Biochemist: The target is a PqqD family chaperone of lasso peptide biosynthesis, from Nocardia: MDTTTPRPGLSFVRTEYGGVVLDLKQGEYWRLNPVGAEVFASLLAGDAADPVAAVLDRFDVDAVTAQRDVAELVSHLRAVGLVPS

The starting binder is this nanobody: QVQLQESGGGLVQPGSSLRLSCAASGFTFSDYYMHWVRQAPGKGPEWVSIIDHRDGFTNYATSVKGRFSISRDNPSKTLYLQMNSLRPEDSAVYYCARTKPGFLTRLNGLGLDYRGQGTQVTVSS

Backbone model:
Amino acid sequence: MDTTTPRPGLSFVRTEYGGVVLDLKQGEYWRLNPVGAEVFASLLAGDAADPVAAVLDRFDVDAVTAQRDVAELVSHLRAVGLVPS
Amino acid sequence: QVQLQESGGGLVQPGSSLRLSCAASGFTFSDYYMHWVRQAPGKGPEWVSIIDHRDGFTNYATSVKGRFSISRDNPSKTLYLQMNSLRPEDSAVYYCARTKPGFLTRLNGLGLDYRGQGTQVTVSS
């Protein structure tokens, strides 16, 4: 799979200041900060989603920063198995 | 210099309660997630609980959920673990630990970046 869609079998819960991902298959729990939660929610929406745009709409950051932060988070999600590599 | 100092352990009977404290210094306490981890003699470390630095999100290992309660007081830089209905299998050295928040942070597990010297809890029949 060459998309950035999160792996099936995950639960995502928004919190007041971000979110939590439960990976019941691996027995792991993950905290997302506010930016991370918006990116992850965008990735869950599928291939039509634009996580960089979601960050720019919600946070006071420039486009270069948003692109870098999205890329960093996606890379981390792949490294820990929450997004297929 | 980062320091975490646990206290409040002791020898108690099954069914008892204990409240552990963790005094933090040498870092901005309110910037960190805080954890409790325990280690019984001859066994690997076991993650117990976490508390978030902002919205008070907490989580617990299944073995302690409903019996243990984590809390923090950011002005006093102190973390707490209220342990109720203690069982012999809760006997361990208890450590507090920290992790730096980021975009994505593992909430359970043992890759914590610092822990204290620990406090002994012994529950004997």

Structural biologist: The structures and binding changes we discuss are all computed predictions, not measurements.

Biochemist: The first step is R54P+D55E, numbering sequentially along each chain. Does binding get worse or better?

Structural biologist: Most likely neither, so the starting design remains the incumbent, our best so far. In the variant's CDR2, P54 rests against target Y17, while E55 makes no consistent contact. The starting design can't be placed reliably on the target, so there are no earlier contacts to compare.

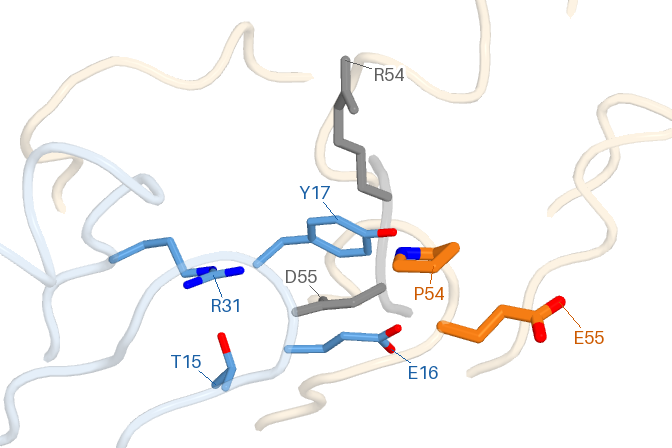
R54P+D55E is shown with target T15, E16, Y17 and R31, with old side chains in gray, new ones in orange and target residues in blue. Only one of the repeated predictions is pictured each time, with dashes for its possible hydrogen bonds; the description keeps to bonds found in a majority of the models.

Biochemist: Is L107M likely to hurt the interaction?

Structural biologist: No, it is predicted to help, and it becomes the incumbent. The binder now has a defined position, with M107 in CDR3 forming a backbone-to-backbone hydrogen bond with target Y29 and lying against Y29, W30 and R31. Leucine has the same backbone, so I infer that the longer, more flexible methionine fits this surface better.

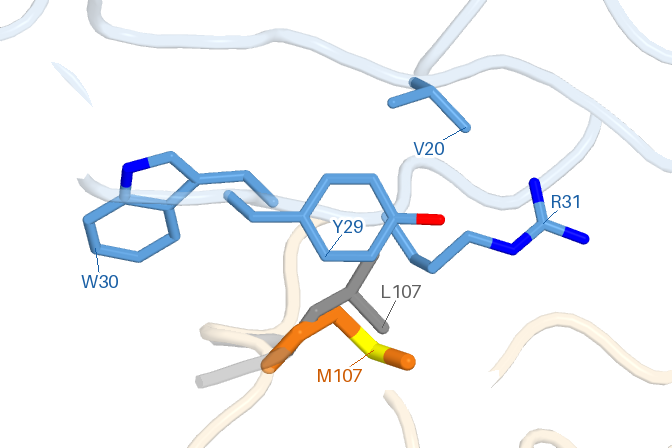
L107M is shown with target V20, Y29, W30 and R31.

Biochemist: Is binding lost with Y33F+D55E?

Structural biologist: No, predicted binding improves, and both edits are carried forward. In CDR1, Y33 leans on target R31, whereas F33, lacking the hydroxyl, only grazes it. In CDR2, D55 has a salt bridge to target R31 and touches Y17, but E55 has no stable partner in this model. Binder H53 also loses contact with target Y17. These losses don't explain the gain, and this step can't separate the two edits.

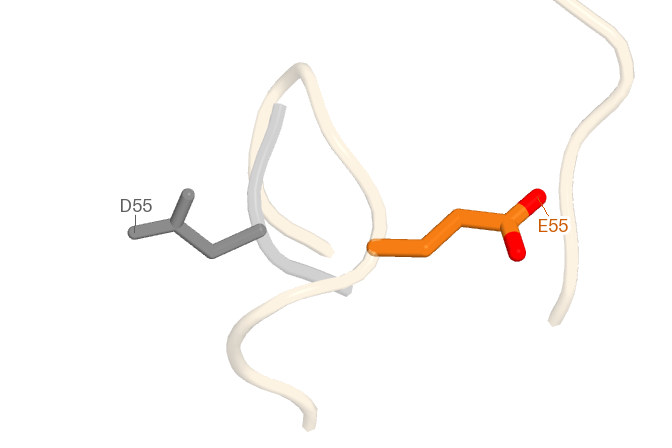
D55E is shown with the old binder laid onto the new pose and no target residue near enough to draw.

Biochemist: Is L104D harmful or helpful?

Structural biologist: Very harmful, according to the prediction, so the incumbent stands. L104 in CDR3 nestles among target W30, L32, H76, L77 and L82, a largely hydrophobic pocket. With aspartate, no reliable binding arrangement emerges. Burying a carboxylate there probably costs too much, because it must shed its water with little in return.

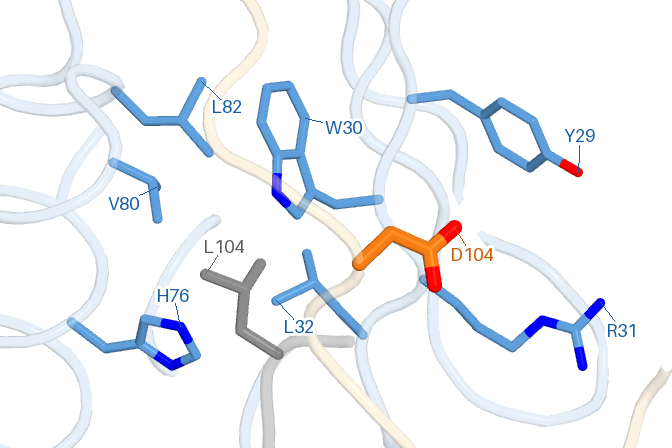
L104D is laid onto the earlier design's pose, with target residues including W30, L32, H76 and L82.

Biochemist: Is binding preserved with F57D+F103R?

Structural biologist: No, it is predicted to fall sharply, and neither edit is kept. In the incumbent, F57 in CDR2 just brushes target Y29 and R31. F103 in CDR3 makes a backbone-to-backbone hydrogen bond with target N33 and sits against V35, D69, E72 and L73. The variant can't be placed with confidence. Arginine might seem suited to those acidic neighbours, but losing aromatic packing at either position could outweigh that.

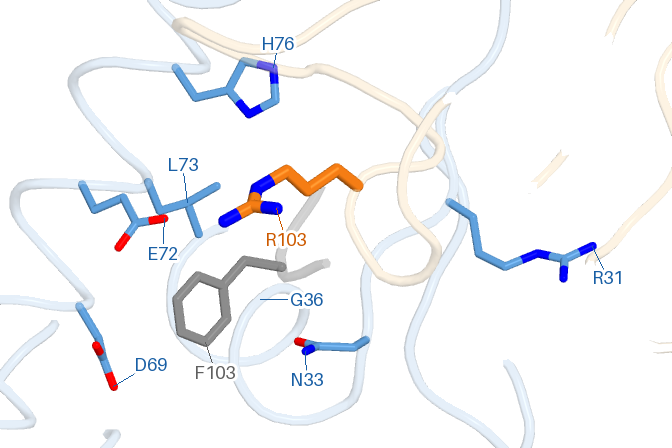
F103R is laid onto the earlier design's pose, with target residues including N33, D69, E72 and L73.

Biochemist: Does binding get worse or better with T105Y?

Structural biologist: Much worse, the model predicts, so threonine stays. Either residue at this CDR3 position forms a backbone-to-backbone hydrogen bond with target R31, and binder H53 even regains contact with target Y17. The contacts don't account for the drop. Possibly the small, beta-branched threonine better supports the loop's shape beside the target strand.

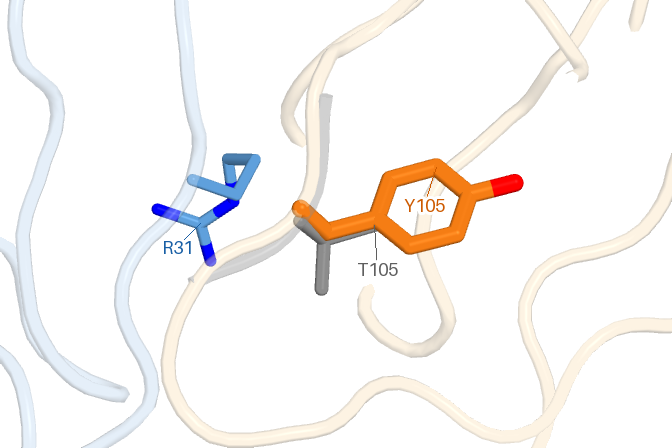
T105Y is shown with target R31.

Biochemist: Is F57D alone likely to hurt the interaction?

Structural biologist: Yes, it is expected to hurt badly, and it is dropped. Although F57 only skims target Y29 and R31 in the incumbent, aspartate leaves the binder without a dependable placement. The ring may cover that surface or support CDR2 in a way a small, charged group can't. Since this edit does so much by itself, the earlier pair says little about F103R.

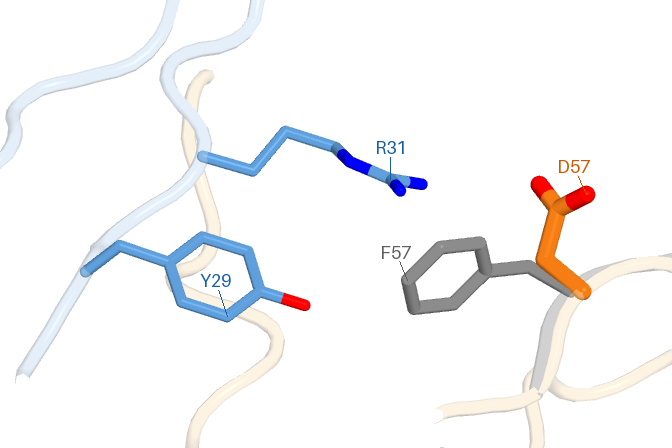
F57D is laid onto the earlier design's pose, with target Y29 and R31.

Biochemist: Is binding lost with L112Y?

Structural biologist: No, the prediction is a gain, and this variant is the new incumbent. Neither leucine nor tyrosine at this CDR3 position consistently touches the target. Elsewhere in the loop, however, G102 gains a backbone hydrogen bond to target N33. The benefit may be indirect, with tyrosine adjusting how CDR3 is held.

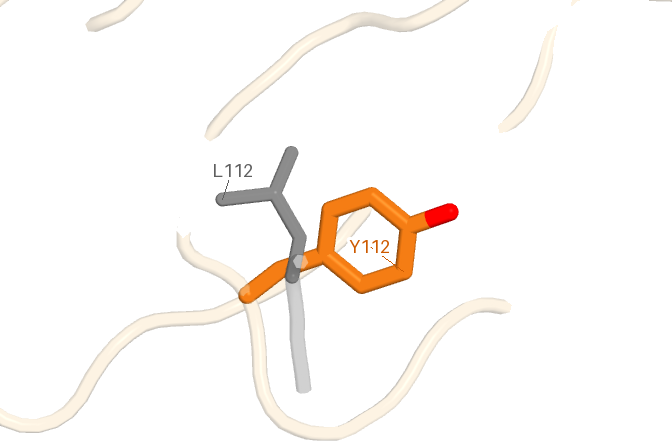
L112Y is shown with the old binder laid onto the new pose and no target residue near enough to draw.

Biochemist: Is L104N harmful or helpful?

Structural biologist: Strongly harmful in the model, so leucine stays. Its fit among target W30, L32, H76, L77 and L82 gives way to an uncertain placement. Asparagine is neutral and roughly leucine's size, which suggests that polarity is enough to spoil this pocket, even without a charge.

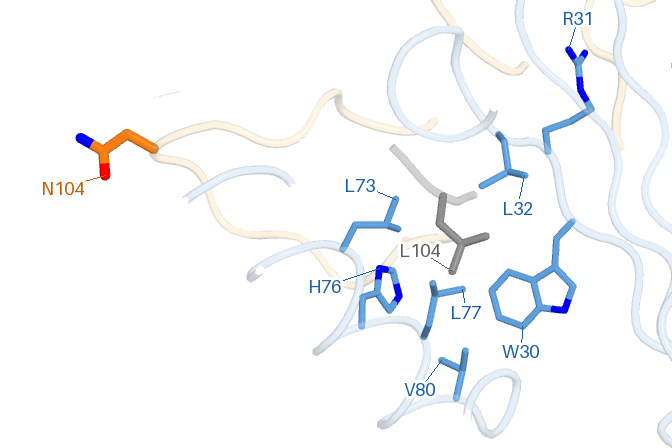
L104N is laid onto the earlier design's pose, with target residues including W30, L32, H76 and L77.

Biochemist: Is binding preserved with L104R?

Structural biologist: No, computed binding is greatly reduced, and the incumbent is unchanged. Leucine fits the pocket between target W30 and the helix carrying H76 and L77, but arginine yields no convincing complex. Its hydrocarbon stem apparently can't make up for its extra length and charged tip.

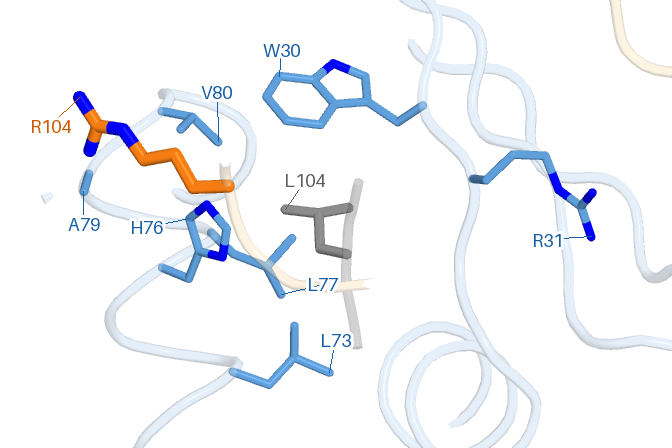
L104R is laid onto the earlier design's pose, with target residues including W30, H76, L77 and V80.

Biochemist: Does binding get worse or better with G102Y?

Structural biologist: Far worse, by prediction, so glycine is retained. G102 supplies the backbone hydrogen bond to target N33, and with tyrosine the binder's position becomes unclear. Glycine takes little room and allows backbone angles that other residues resist, so the ring may crowd the interface or the loop may change shape.

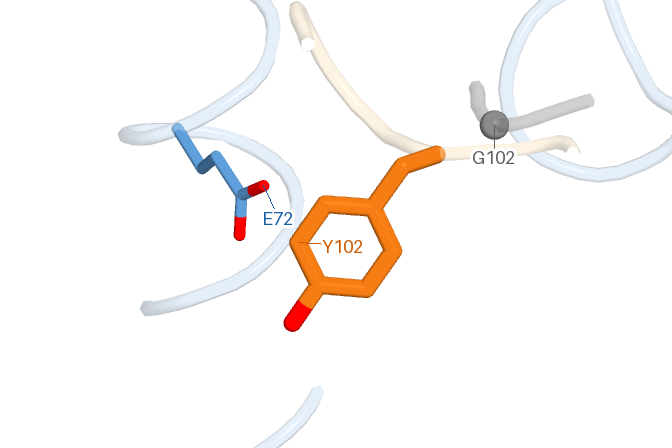
G102Y is laid onto the earlier design's pose, with target E72.

Biochemist: Is R54K+M107L likely to hurt the interaction?

Structural biologist: Yes, a large loss is predicted, and both edits are discarded. R54 rests on target Y17, perhaps helped by its flat guanidinium group, while K54 finds no lasting contact. L107 keeps methionine's backbone bond to target Y29 and its contacts with Y29, W30 and R31. Binder N108 gains a hydrogen bond to the backbone of target G27, but binder E55 loses the hydrogen bonds it makes in the current incumbent, to target T15 and the E16 backbone. Binder F57 also comes away from T15. That suggests a loosened CDR2, though leucine was already the poorer choice at 107, so R54K can't take all the blame.

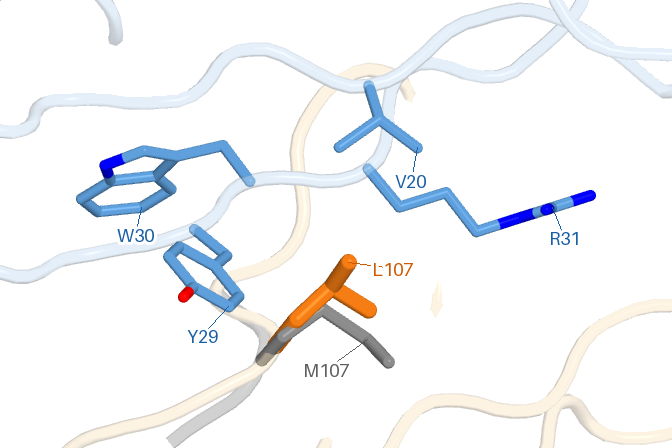
M107L is shown with target V20, Y29, W30 and R31.

Biochemist: Is binding lost with L104S+N108I?

Structural biologist: Yes, modelled binding declines steeply, so the incumbent holds. There, L104 occupies the hydrophobic pocket, while N108, also in CDR3, only lightly touches target G27, E28 and Y29. The variant has no trustworthy placement. I suspect the loss of leucine, but the pair can't establish that.

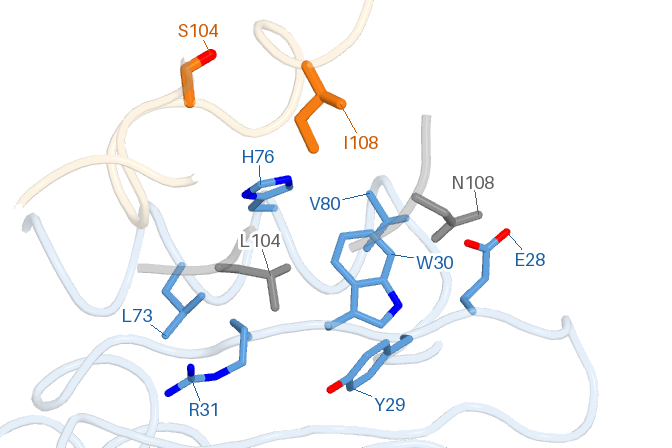
L104S+N108I is laid onto the earlier design's pose, with target residues including E28, Y29, W30 and H76.

Biochemist: Is L104S alone harmful or helpful?

Structural biologist: Severely harmful, as predicted here, and it isn't kept. Again no well-defined complex appears. Serine is probably too small and polar to replace leucine against target W30, L32, H76, L77 and L82. This edit suffices to explain the previous step, leaving the effect of N108I unknown.

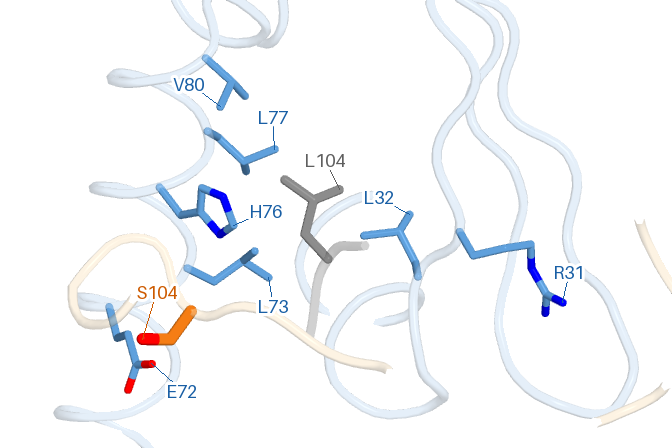
L104S is laid onto the earlier design's pose, with target residues including L32, L73, H76 and L77.

Biochemist: Is binding preserved with R54W+L104W?

Structural biologist: No, it is expected to be much weaker, and neither edit goes forward. W54 still lies against target Y17. W104 keeps leucine's neighbours, also reaches target L73 and V80, and hydrogen bonds to H76. Meanwhile, binder E55 stops packing against target Y17. The contacts don't clearly explain so large a loss. Either bulky ring could strain the fit, and added contacts need not mean a better interface.

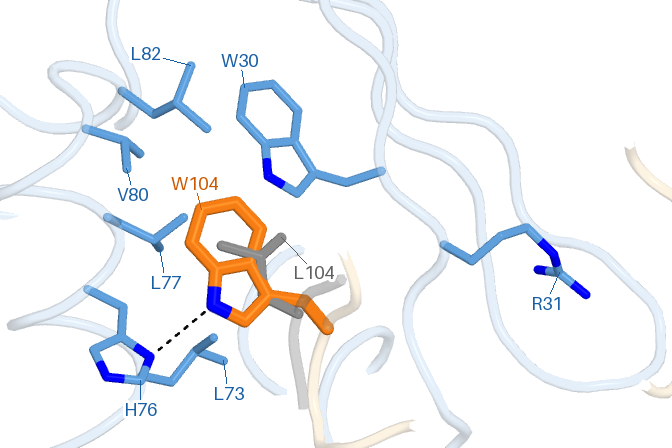
L104W is shown with target residues including W30, L73, H76, V80 and L82.

Biochemist: Does binding get worse or better with E55D?

Structural biologist: Worse, the prediction says, so glutamate stays. In the incumbent, E55 hydrogen bonds to target T15 and the backbones of E16 and Y17, packs against those two residues, and forms a salt bridge with R31. D55 keeps the T15 bond and the salt bridge but loses the backbone bonds and packing. Both sit near the like charge of target E16. Glutamate's extra methylene seems to provide the reach that this site rewards.

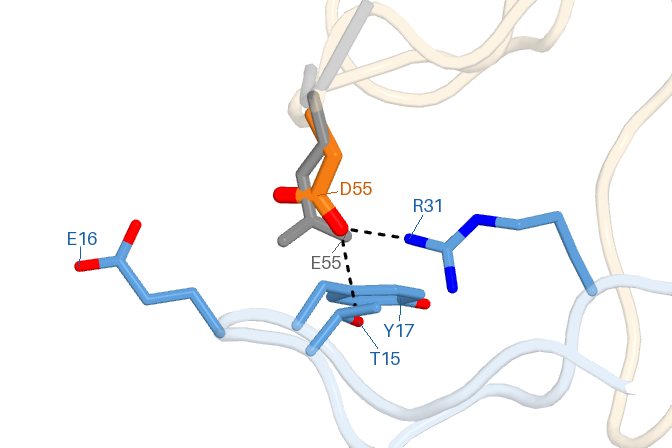
E55D is shown with target T15, E16, Y17 and R31.

Biochemist: Which design is best overall?

Structural biologist: The one carrying Y33F+D55E+L107M+L112Y, which has a confidently modelled interface and is predicted to bind far better than the start: QVQLQESGGGLVQPGSSLRLSCAASGFTFSDYFMHWVRQAPGKGPEWVSIIDHREGFTNYATSVKGRFSISRDNPSKTLYLQMNSLRPEDSAVYYCARTKPGFLTRMNGLGYDYRGQGTQVTVSS

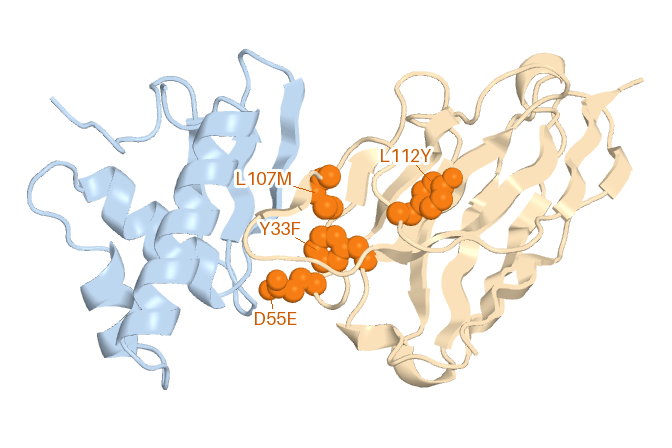
The whole final complex is shown with the target in pale blue, the binder in pale orange and side chains that differ from the start as orange spheres.

Biochemist: What does this target want from a binder?

Structural biologist: The predictions favor a CDR3 that runs along the target's strand, with the backbones of binder F103, T105 and M107 bonded to target N33, R31 and Y29. They favor leucine at 104 for the hydrophobic pocket, flexible methionine at 107, and glycine at 102 and threonine at 105 over tyrosine. Tyrosine does help at 112, apparently indirectly. Binder F103 also lies against the target's helices, and binder R106 forms a salt bridge with target E28, though neither is tested alone.

In CDR2, they favor glutamate over aspartate at 55, and an aromatic F57 against target T15, V20, Y29 and R31. Binder R54 rests on target Y17 and binder N59 on target Y29, while binder D52 and F33 meet target R31 with a salt bridge and packing, respectively. The clearest things to avoid are charged or polar residues at 104, aspartate at 57, and bulky rings at 102, at 105, or at 54 and 104 together.